# Fitting a nanobody to a bacterial carrier domain

The binding site on this carrier domain-containing protein from Pseudomonadota mixes acidic side chains with leucines, isoleucines and exposed loop backbone. A binder must cover the greasy patches while leaving the polar groups partners to replace the water they lose.

Target sequence: MSSTAQPPIPASGDASEQSPIEKELAVLLVNALNLEVAPEDIVPTDPLYGEGLGLDSIDILEVALEVSRRYGFQLRSDDERNQQIFQSLRTLATHVAEHRVAT

Starting nanobody: QVQLVESGGGLVQAGGSLRLSCAASGIISSIASMGWYRQAPGKERELVAGISLRRGSTYYADSVKGRFTISRDNAKNTVYLQMNSLKPEDTAVYYCAAESPRGLFDYYWGQGTQVTVSS

Predicted complex (target, then binder):
């Protein structure tokens, strides 16, 4: 180790730290869309579309199909809520966690 | 702005084929995706097929999978919809759509082209 004790971890649930399901979804996004970013570098609260990861509406629909297939629930392709669900990695992960079914 | 010109619609018997074309012109350098919507009398407009111009990702409605193919010619900024094994329920006005850079699902629209499939 090149340094001694680490500085304190930020107190809030860290917006930049991926949860386990966010890590899964980050890999899904990169692979499904052949993104040039490393999955672990996706900031969970950054926008997926526009100036964020640069996803367009067809990209979102493709991801919706892959998420539906992977996690066994339906994301409707014409749902206006897709803009909210796919705003960020975190919003997508929250939606998936709610529909994946608690064990 | 962006202008979209559809062609290729018409009357065809069930089981037949048509190829729709949509040529984009104007300020087109930032169009994110293009695709085809359709609207039958008394029904809501629905997305039939789309293609990301940046990544080449494609989408198809379940009702047309395996029968319709979307493709593009980047050199001409033109998108095609090959429609095979046409059914009477495919009868609709088909609209070309081009996604604006301003946001998701914000489209420029063409005038529409009628496709009629007779039984």
């Amino acid at each position: 180790m090149s340094s001694t004790a680490q500085p304190p971890i930020p107190a809030s649930g860290d917006a930049s730290e991926q949860s386990p399901i966010e890590k899964e979804l980050a890999v899904l996004l990169v692979n499904a869309l052949n993104l040039e970013v490393a999955p672990e570098d996706i900031v969970p609260t950054d926008p997926l579309y526009g100036e964020g990861l640069g996803l367009d509406s067809i990209d979102i629909l493709e991801v919706a199909l892959e998420v539906s297939r992977r996690y066994g629930f339906q994301l409707r392709s014409d749902d206006e809520r897709n803009q909210q669900i796919f705003q960020s990695l975190r919003t997508l992960a929250t939606h998936v966690a709610e529909h994946r079914v608690a064990t | 702005q962006v202008q979209l010109v559809e062609s290729g619609g018409g009357l065809v018997q069930a089981g037949g084929s048509l190829r729709l074309s949509c040529a984009a012109s104007g300020i087109i350098s930032s169009i994110a995706s293009m695709g085809w919507y359709r609207q039958a009398p008394g029904k809501e407009r629905e997305l039939v097929a789309g293609i990301s111009l940046r990544r080449g990702s494609t989408y198809y409605a379940d009702s047309v999978k395996g029968r319709f193919t979307i493709s593009r010619d980047n050199a001409k900024n033109t998108v095609y919809l090959q429609m095979n094994s046409l059914k009477p329920e495919d009868t609709a006005v088909y609209y070309c759509a081009a996604e604006s850079p301003r946001g998701l699902f914000d489209y420029y629209w063409g005038q529409g082209t009628q496709v009629t499939v007779s039984s």

All structures here are computer models, and every outcome is predicted from them rather than measured. Residues are numbered sequentially along each chain, not by an antibody scheme, and belong to the binder unless identified as the target's. Each step is compared with the working design, the best so far.

## Step 1: Ser33Thr + Ser57Gly

Ser33, in CDR1, grazes target Asp56 and Ile58, while Ser57, in CDR2, hydrogen-bonds to target Asp59. The prediction hardly moves, so the starting design stays. Thr33 packs against the residues serine only grazed, but Gly57 gives up the hydrogen bond, and the effects may cancel.

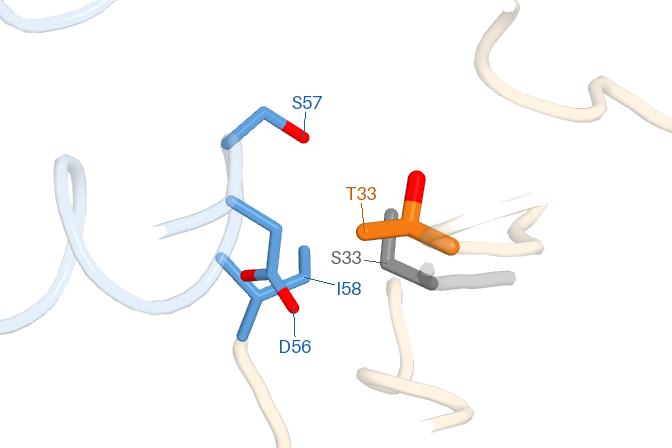
Ser33Thr beside target Asp56, Ser57 and Ile58, with the old side chain gray, the new one orange and target residues blue. These views use one predicted model apiece and draw its polar contacts as dashes; the discussion ignores those that don't recur across predictions.

## Step 2: Ile51Leu

Ile51, in CDR2, makes only glancing contact with target Ile58. The calculation shows no real preference, and isoleucine remains. Leucine touches just as lightly, suggesting that the branching matters little here.

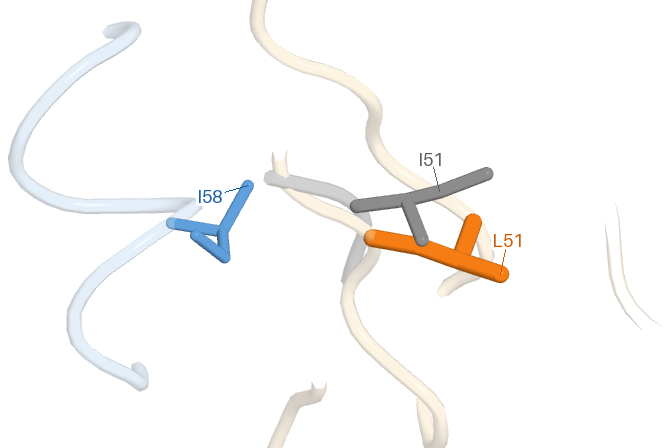
Ile51Leu near target Ile58.

## Step 3: Gly50Lys + Ser52Ile + Leu104Ile + Phe105Tyr

In CDR2, Gly50 and Ser52 meet target Ile58, and Ser52 hydrogen-bonds to target Asp56. In CDR3, Leu104 rests against target Tyr49, Asp56, Ser57 and Ile60, and Phe105 against target Ser57.

The variant comes out far behind in the prediction and is dropped. No reliable binding arrangement emerges. Crowding at positions 50 and 52 is plausible, but no single substitution can be blamed.

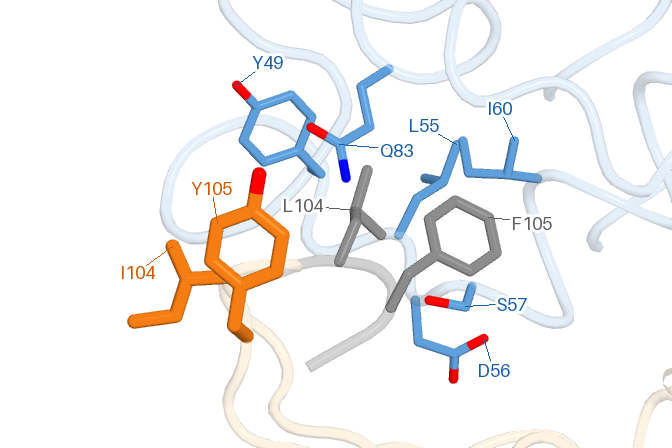
Leu104Ile + Phe105Tyr laid onto the earlier pose, near target Tyr49, Ser57, Ile60 and Gln83.

## Step 4: Ile28Thr + Ser33Ala + Pro101Lys + Phe105Leu

Ile28 in CDR1 and Pro101 in CDR3 have no lasting target contact. Ser33 skims target Asp56 and Ile58, and Phe105 packs on target Ser57, bonding to it through the backbone.

The modelled interface is about as good as before, and nothing is kept. Ala33 now packs on target Asp56 and Leu105 on target Gln83, perhaps offsetting the lost Phe105 contacts.

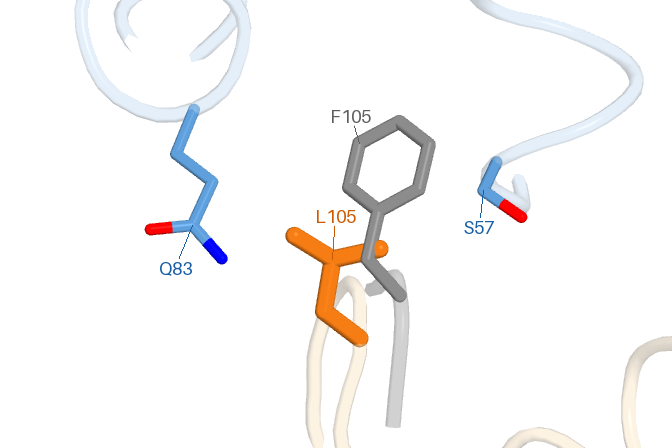
Phe105Leu between target Ser57 and Gln83.

## Step 5: Arg55Tyr

Arg55, in CDR2, forms a salt bridge with target Asp59 and hydrogen-bonds to the backbone of target Leu53 and Gly54.

The modelled interface improves, and this becomes the working design. Tyrosine keeps the bond to target Leu53 and lies against target Leu35, Leu55 and Asp59, while Ser52 gains a hydrogen bond to that aspartate. Covering the leucines with a ring is probably worth more than the salt bridge.

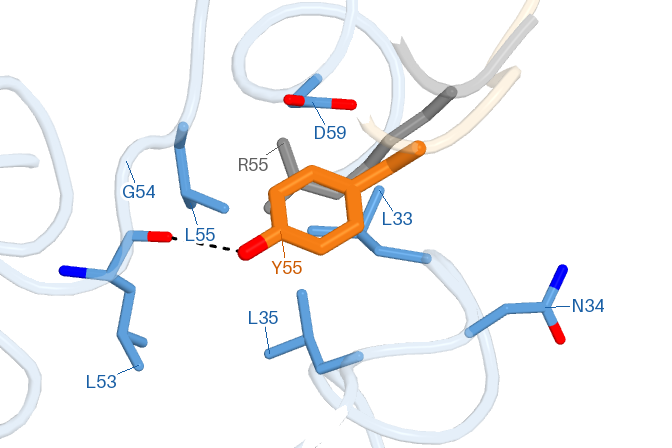
Arg55Tyr among target Leu35, Leu53, Leu55 and Asp59.

## Step 6: Tyr55Gln + Glu99Asn

Tyr55 covers the target's leucine patch. Glu99, in CDR3, hydrogen-bonds to the side chain and backbone of target Ser57, despite sitting near the like charge of target Asp56.

The calculation strongly disfavors the pair, which is discarded. With no dependable model of the complex, the cause is uncertain, though lost ring packing and disturbed serine bonds could both outweigh any relief from repulsion.

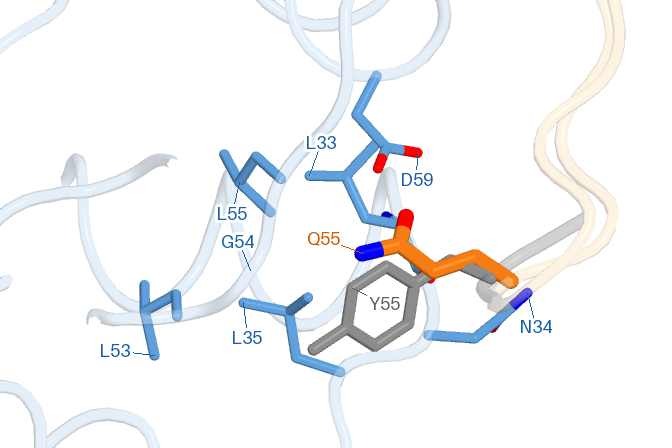
Tyr55Gln laid onto the earlier pose, near target Leu35, Leu53 and Leu55.

## Step 7: Gly50Ser + Arg54Leu + Tyr55Ile + Leu104Phe

Gly50 brushes target Ile58, and Arg54, in CDR2, brushes target Leu53 and Gly54. Tyr55 and Leu104 supply hydrophobic packing on the target's leucines and around its Tyr49 and Ile60, respectively.

This set falls far behind in the prediction and is rejected. It finds no convincing placement, so the causes cannot be separated, but greasy replacements alone evidently do not ensure a fit.

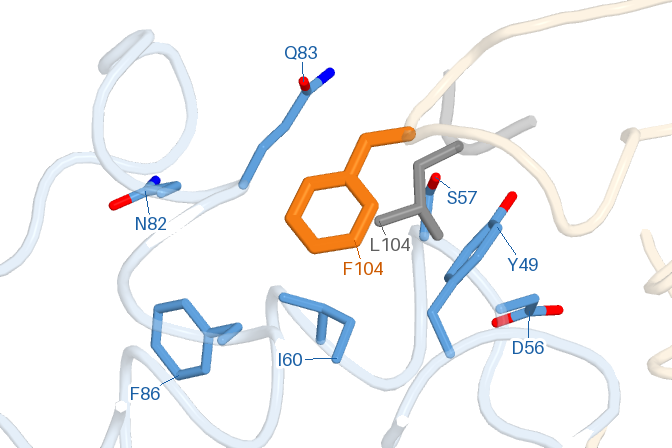
Leu104Phe beside target Tyr49, Ile60, Gln83 and Phe86.

## Step 8: Gly50Leu

Gly50 has no side chain and just reaches target Ile58. Leucine is disfavored by the calculation, so glycine stays.

The nanobody shifts, leaving Leu50 in faint contact with target Leu61 and Leu65. Framework residues Glu44 and Arg45 gain salt bridges to target Arg76 and Asp78, but Ser52 loses its bonds to target Asp56 and Asp59. The original arrangement probably lacks room for leucine.

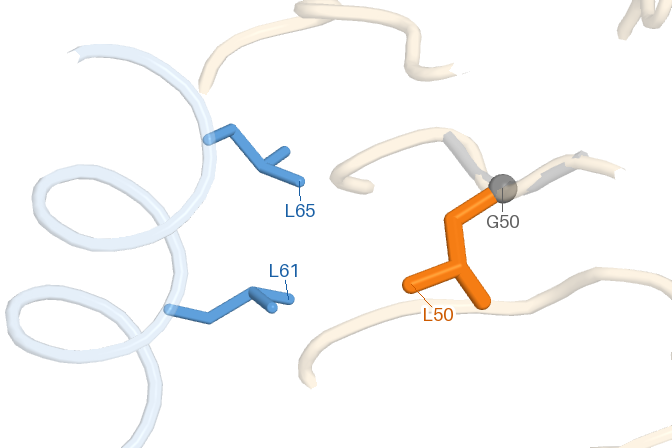
Gly50Leu near target Leu61 and Leu65, with the old binder laid onto the new pose.

## Step 9: Tyr55Lys

Tyr55 packs on target Leu35, Leu55 and Asp59 and bonds to the backbone of target Leu53. Lysine is heavily disfavored, yielding no trustworthy modelled complex, and tyrosine stays. Since arginine was workable, positive charge alone seems insufficient. Lysine lacks the broad, flat end that arginine and tyrosine share.

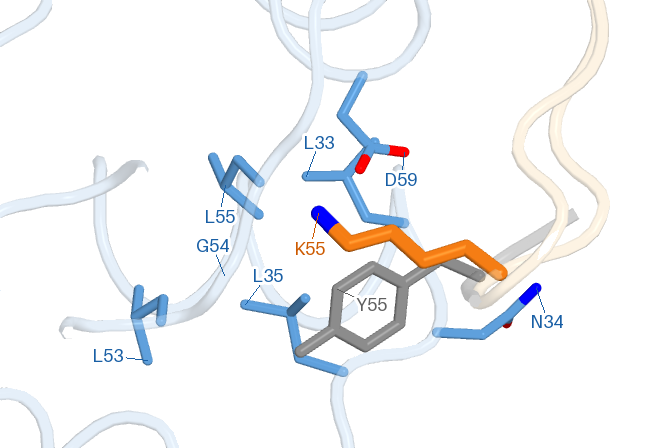
Tyr55Lys laid onto the earlier pose, near target Leu35, Leu55 and Asp59.

## Step 10: Ser57Thr

The binder's Ser57 touches and hydrogen-bonds to target Asp59. Threonine comes out ahead in the prediction and joins the working design. It retains the bond while adding packing against target Leu33, Ile58 and Glu62. Its extra methyl group probably fills space without sacrificing the hydroxyl.

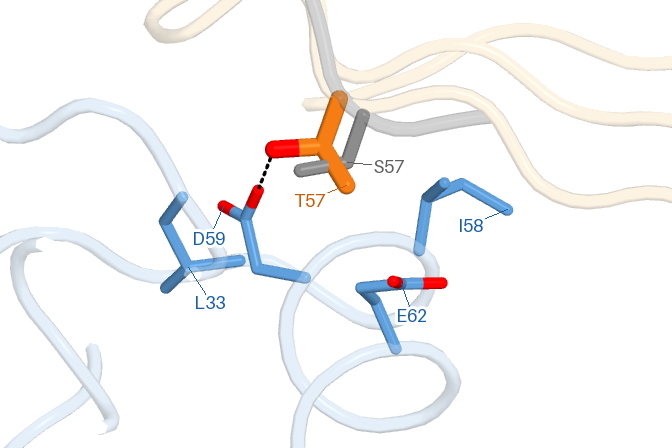
Ser57Thr among target Leu33, Ile58, Asp59 and Glu62.

## Step 11: Thr58Ile + Arg102Ala + Phe105Tyr + Tyr107Phe

Thr58, in CDR2, lightly touches target Ile58 and Glu62. In CDR3, Arg102 has no steady partner, Phe105 packs on target Ser57, Leu61 and Ser77, and Tyr107 grazes target Ser57.

The calculation favors the combination, and all four carry forward. Tyr105 packs on target Ser57, Asp79, Asn82 and Gln83 and hydrogen-bonds to target Asn82, while the others remain peripheral. A hydroxyl-bearing ring suits this polar patch, making tyrosine a likely contributor, although this step does not isolate it.

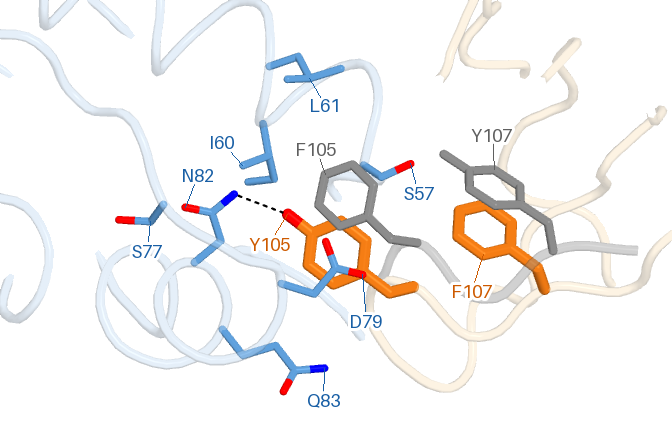
Phe105Tyr + Tyr107Phe near target Ser57, Asp79, Asn82 and Gln83.

## Step 12: Ser52Gly + Arg54Leu

Ser52 hydrogen-bonds to target Asp56 and Asp59, and Arg54 now bonds to the backbone of target Leu53. The prediction is essentially level, leaving the working design unchanged. Both replacements give up those bonds and barely reach the target, so the contacts do not explain the tie.

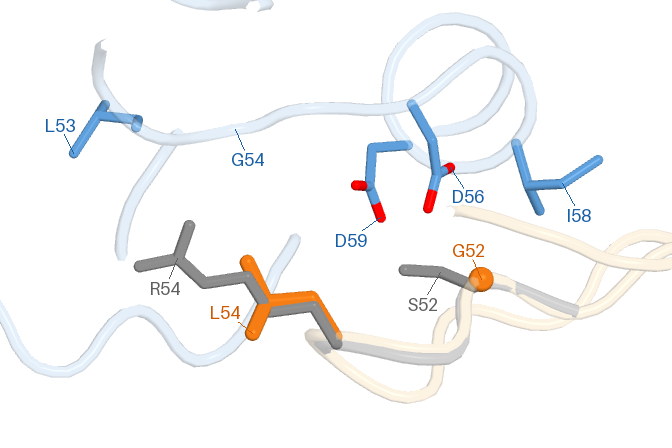
Ser52Gly + Arg54Leu near target Leu53, Asp56 and Asp59.

## Step 13: Arg54Leu

Here Arg54, with its bond to target Leu53, is replaced alone. The modelled interface deteriorates, and arginine is retained. Leucine's side chain cannot donate a hydrogen bond and only skims target Leu53 and Gly54. By comparison, Gly52 seems to have offset this loss in step 12.

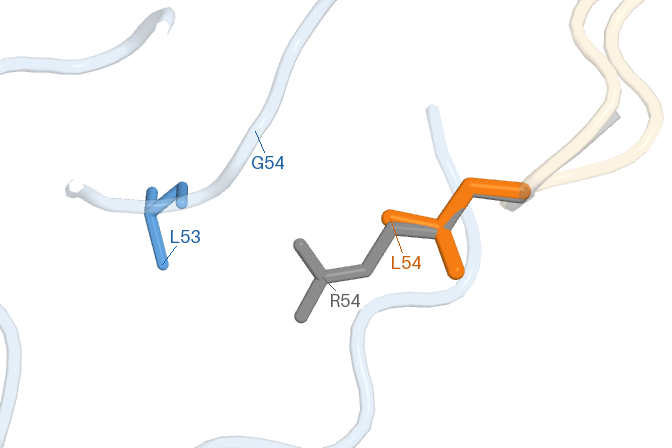
Arg54Leu beside target Leu53 and Gly54.

## Step 14: Ser52Gly + Pro101Lys

Ser52 bonds to target Asp56 and Asp59, while Pro101 grazes target Gly50. The pair comes out ahead in the prediction and is adopted.

Gly52 only brushes target Asp56 and Ile58, and Lys101 has no stable partner, so new contacts cannot account for the gain. Steps 12 and 13 point toward glycine, which may let CDR2 settle more comfortably.

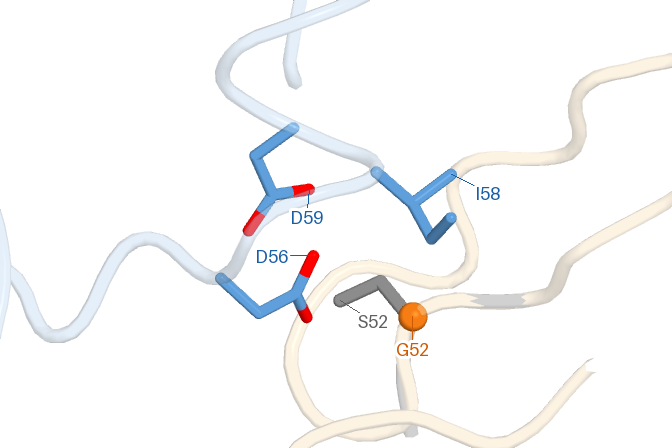
Ser52Gly near target Asp56, Ile58 and Asp59.

## Step 15: Gly52Asn + Tyr105Leu

Gly52 sits lightly against target Asp56 and Ile58, and Tyr105 spans the patch around target Asn82. The calculation strongly disfavors this variant, and it is set aside. No credible binding geometry results. Asparagine may crowd position 52 while leucine forfeits the tyrosine's hydrogen bond, but their shares are unknown.

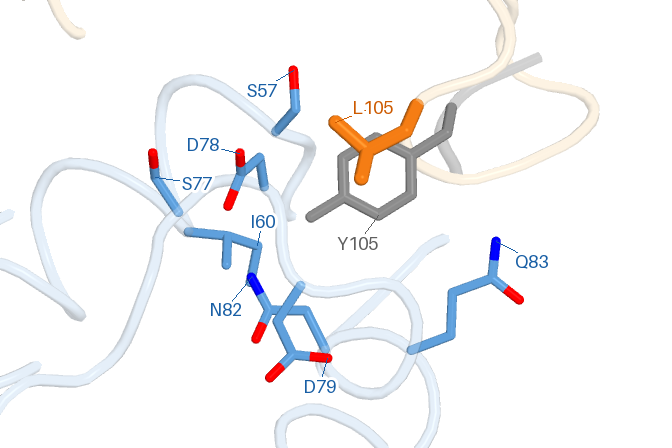
Gly52Asn's companion substitution, Tyr105Leu, near target Ser57, Asp79, Asn82 and Gln83.

## Step 16: Tyr105Gln

Tyr105 packs on target Ser57, Asp79, Asn82 and Gln83, with a hydrogen bond to the asparagine. Glutamine comes out behind in the prediction, so tyrosine stays. Gln105 barely reaches target Ser57, and Leu104 loses a backbone bond to target Gln83. Polarity apparently cannot replace the ring's reach and packing.

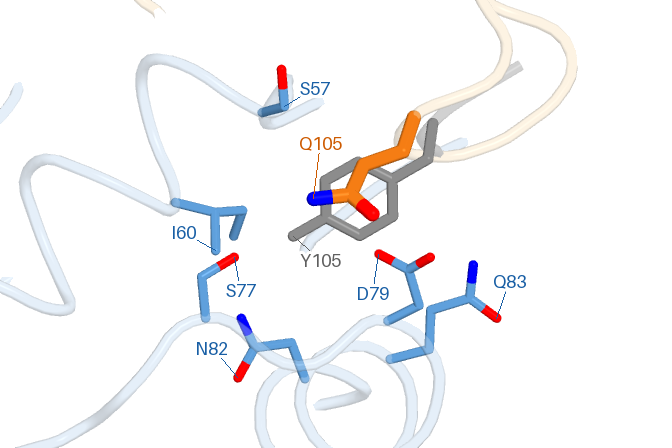
Tyr105Gln near target Ser57, Asp79, Asn82 and Gln83.

## Step 17: Tyr55Asn

Tyr55 covers target Leu35 and Leu55 and bonds to the backbone of target Leu53. The modelled interface deteriorates sharply, and the substitution is rejected.

Asn55 only grazes target Leu33 and Asp59. Arg54 also loses its bond to target Leu53, and Thr57 its packing on target Asp59 and Glu62, suggesting that the large side chain helps position its neighbors.

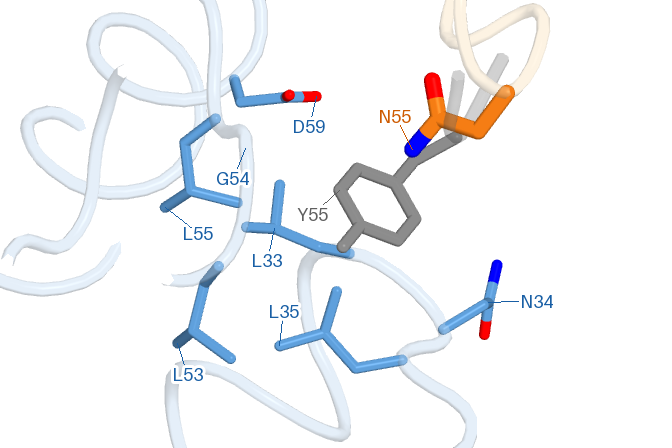
Tyr55Asn near target Leu33, Leu35, Leu55 and Asp59.

## What this target wants from a binder

The best design overall comes from step 14 and is predicted to bind far better than the start. It carries Ser52Gly + Arg55Tyr + Ser57Thr + Thr58Ile + Pro101Lys + Arg102Ala + Phe105Tyr + Tyr107Phe.

Final nanobody: QVQLVESGGGLVQAGGSLRLSCAASGIISSIASMGWYRQAPGKERELVAGIGLRYGTIYYADSVKGRFTISRDNAKNTVYLQMNSLKPEDTAVYYCAAESKAGLYDFYWGQGTQVTVSS

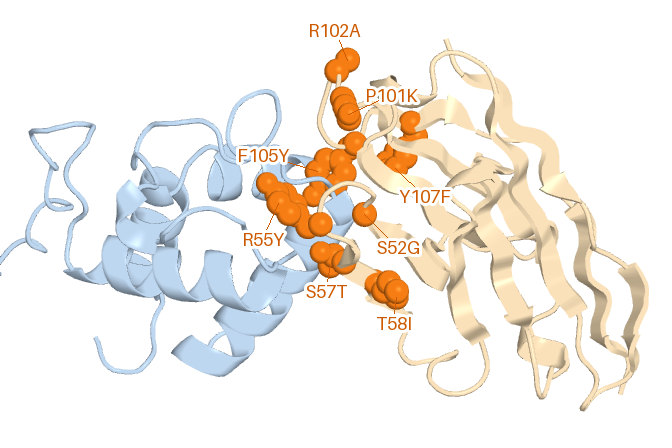
The final complex, with the target pale blue, the binder pale orange and side chains that differ from the start as orange spheres.

In CDR2, the predictions favor tyrosine at 55 to cover the target's leucines and bond to its loop backbone. Beside it, they favor arginine at 54 as another hydrogen-bond donor, and threonine at 57 to combine packing with a bond to target Asp59.

In CDR3, they favor tyrosine at 105, reaching target Asn82. Glu99 holds target Ser57, and Leu104 packs against target Tyr49 and Ile60. Neither was substituted alone, so the case for keeping them rests mainly on their modelled contacts.

The calculations argue against bulk at 50, and probably at 52, and against trading either key tyrosine for a smaller polar residue. Despite the site's acidity, they favor well-fitted packing with hydrogen bonds over positive charge alone.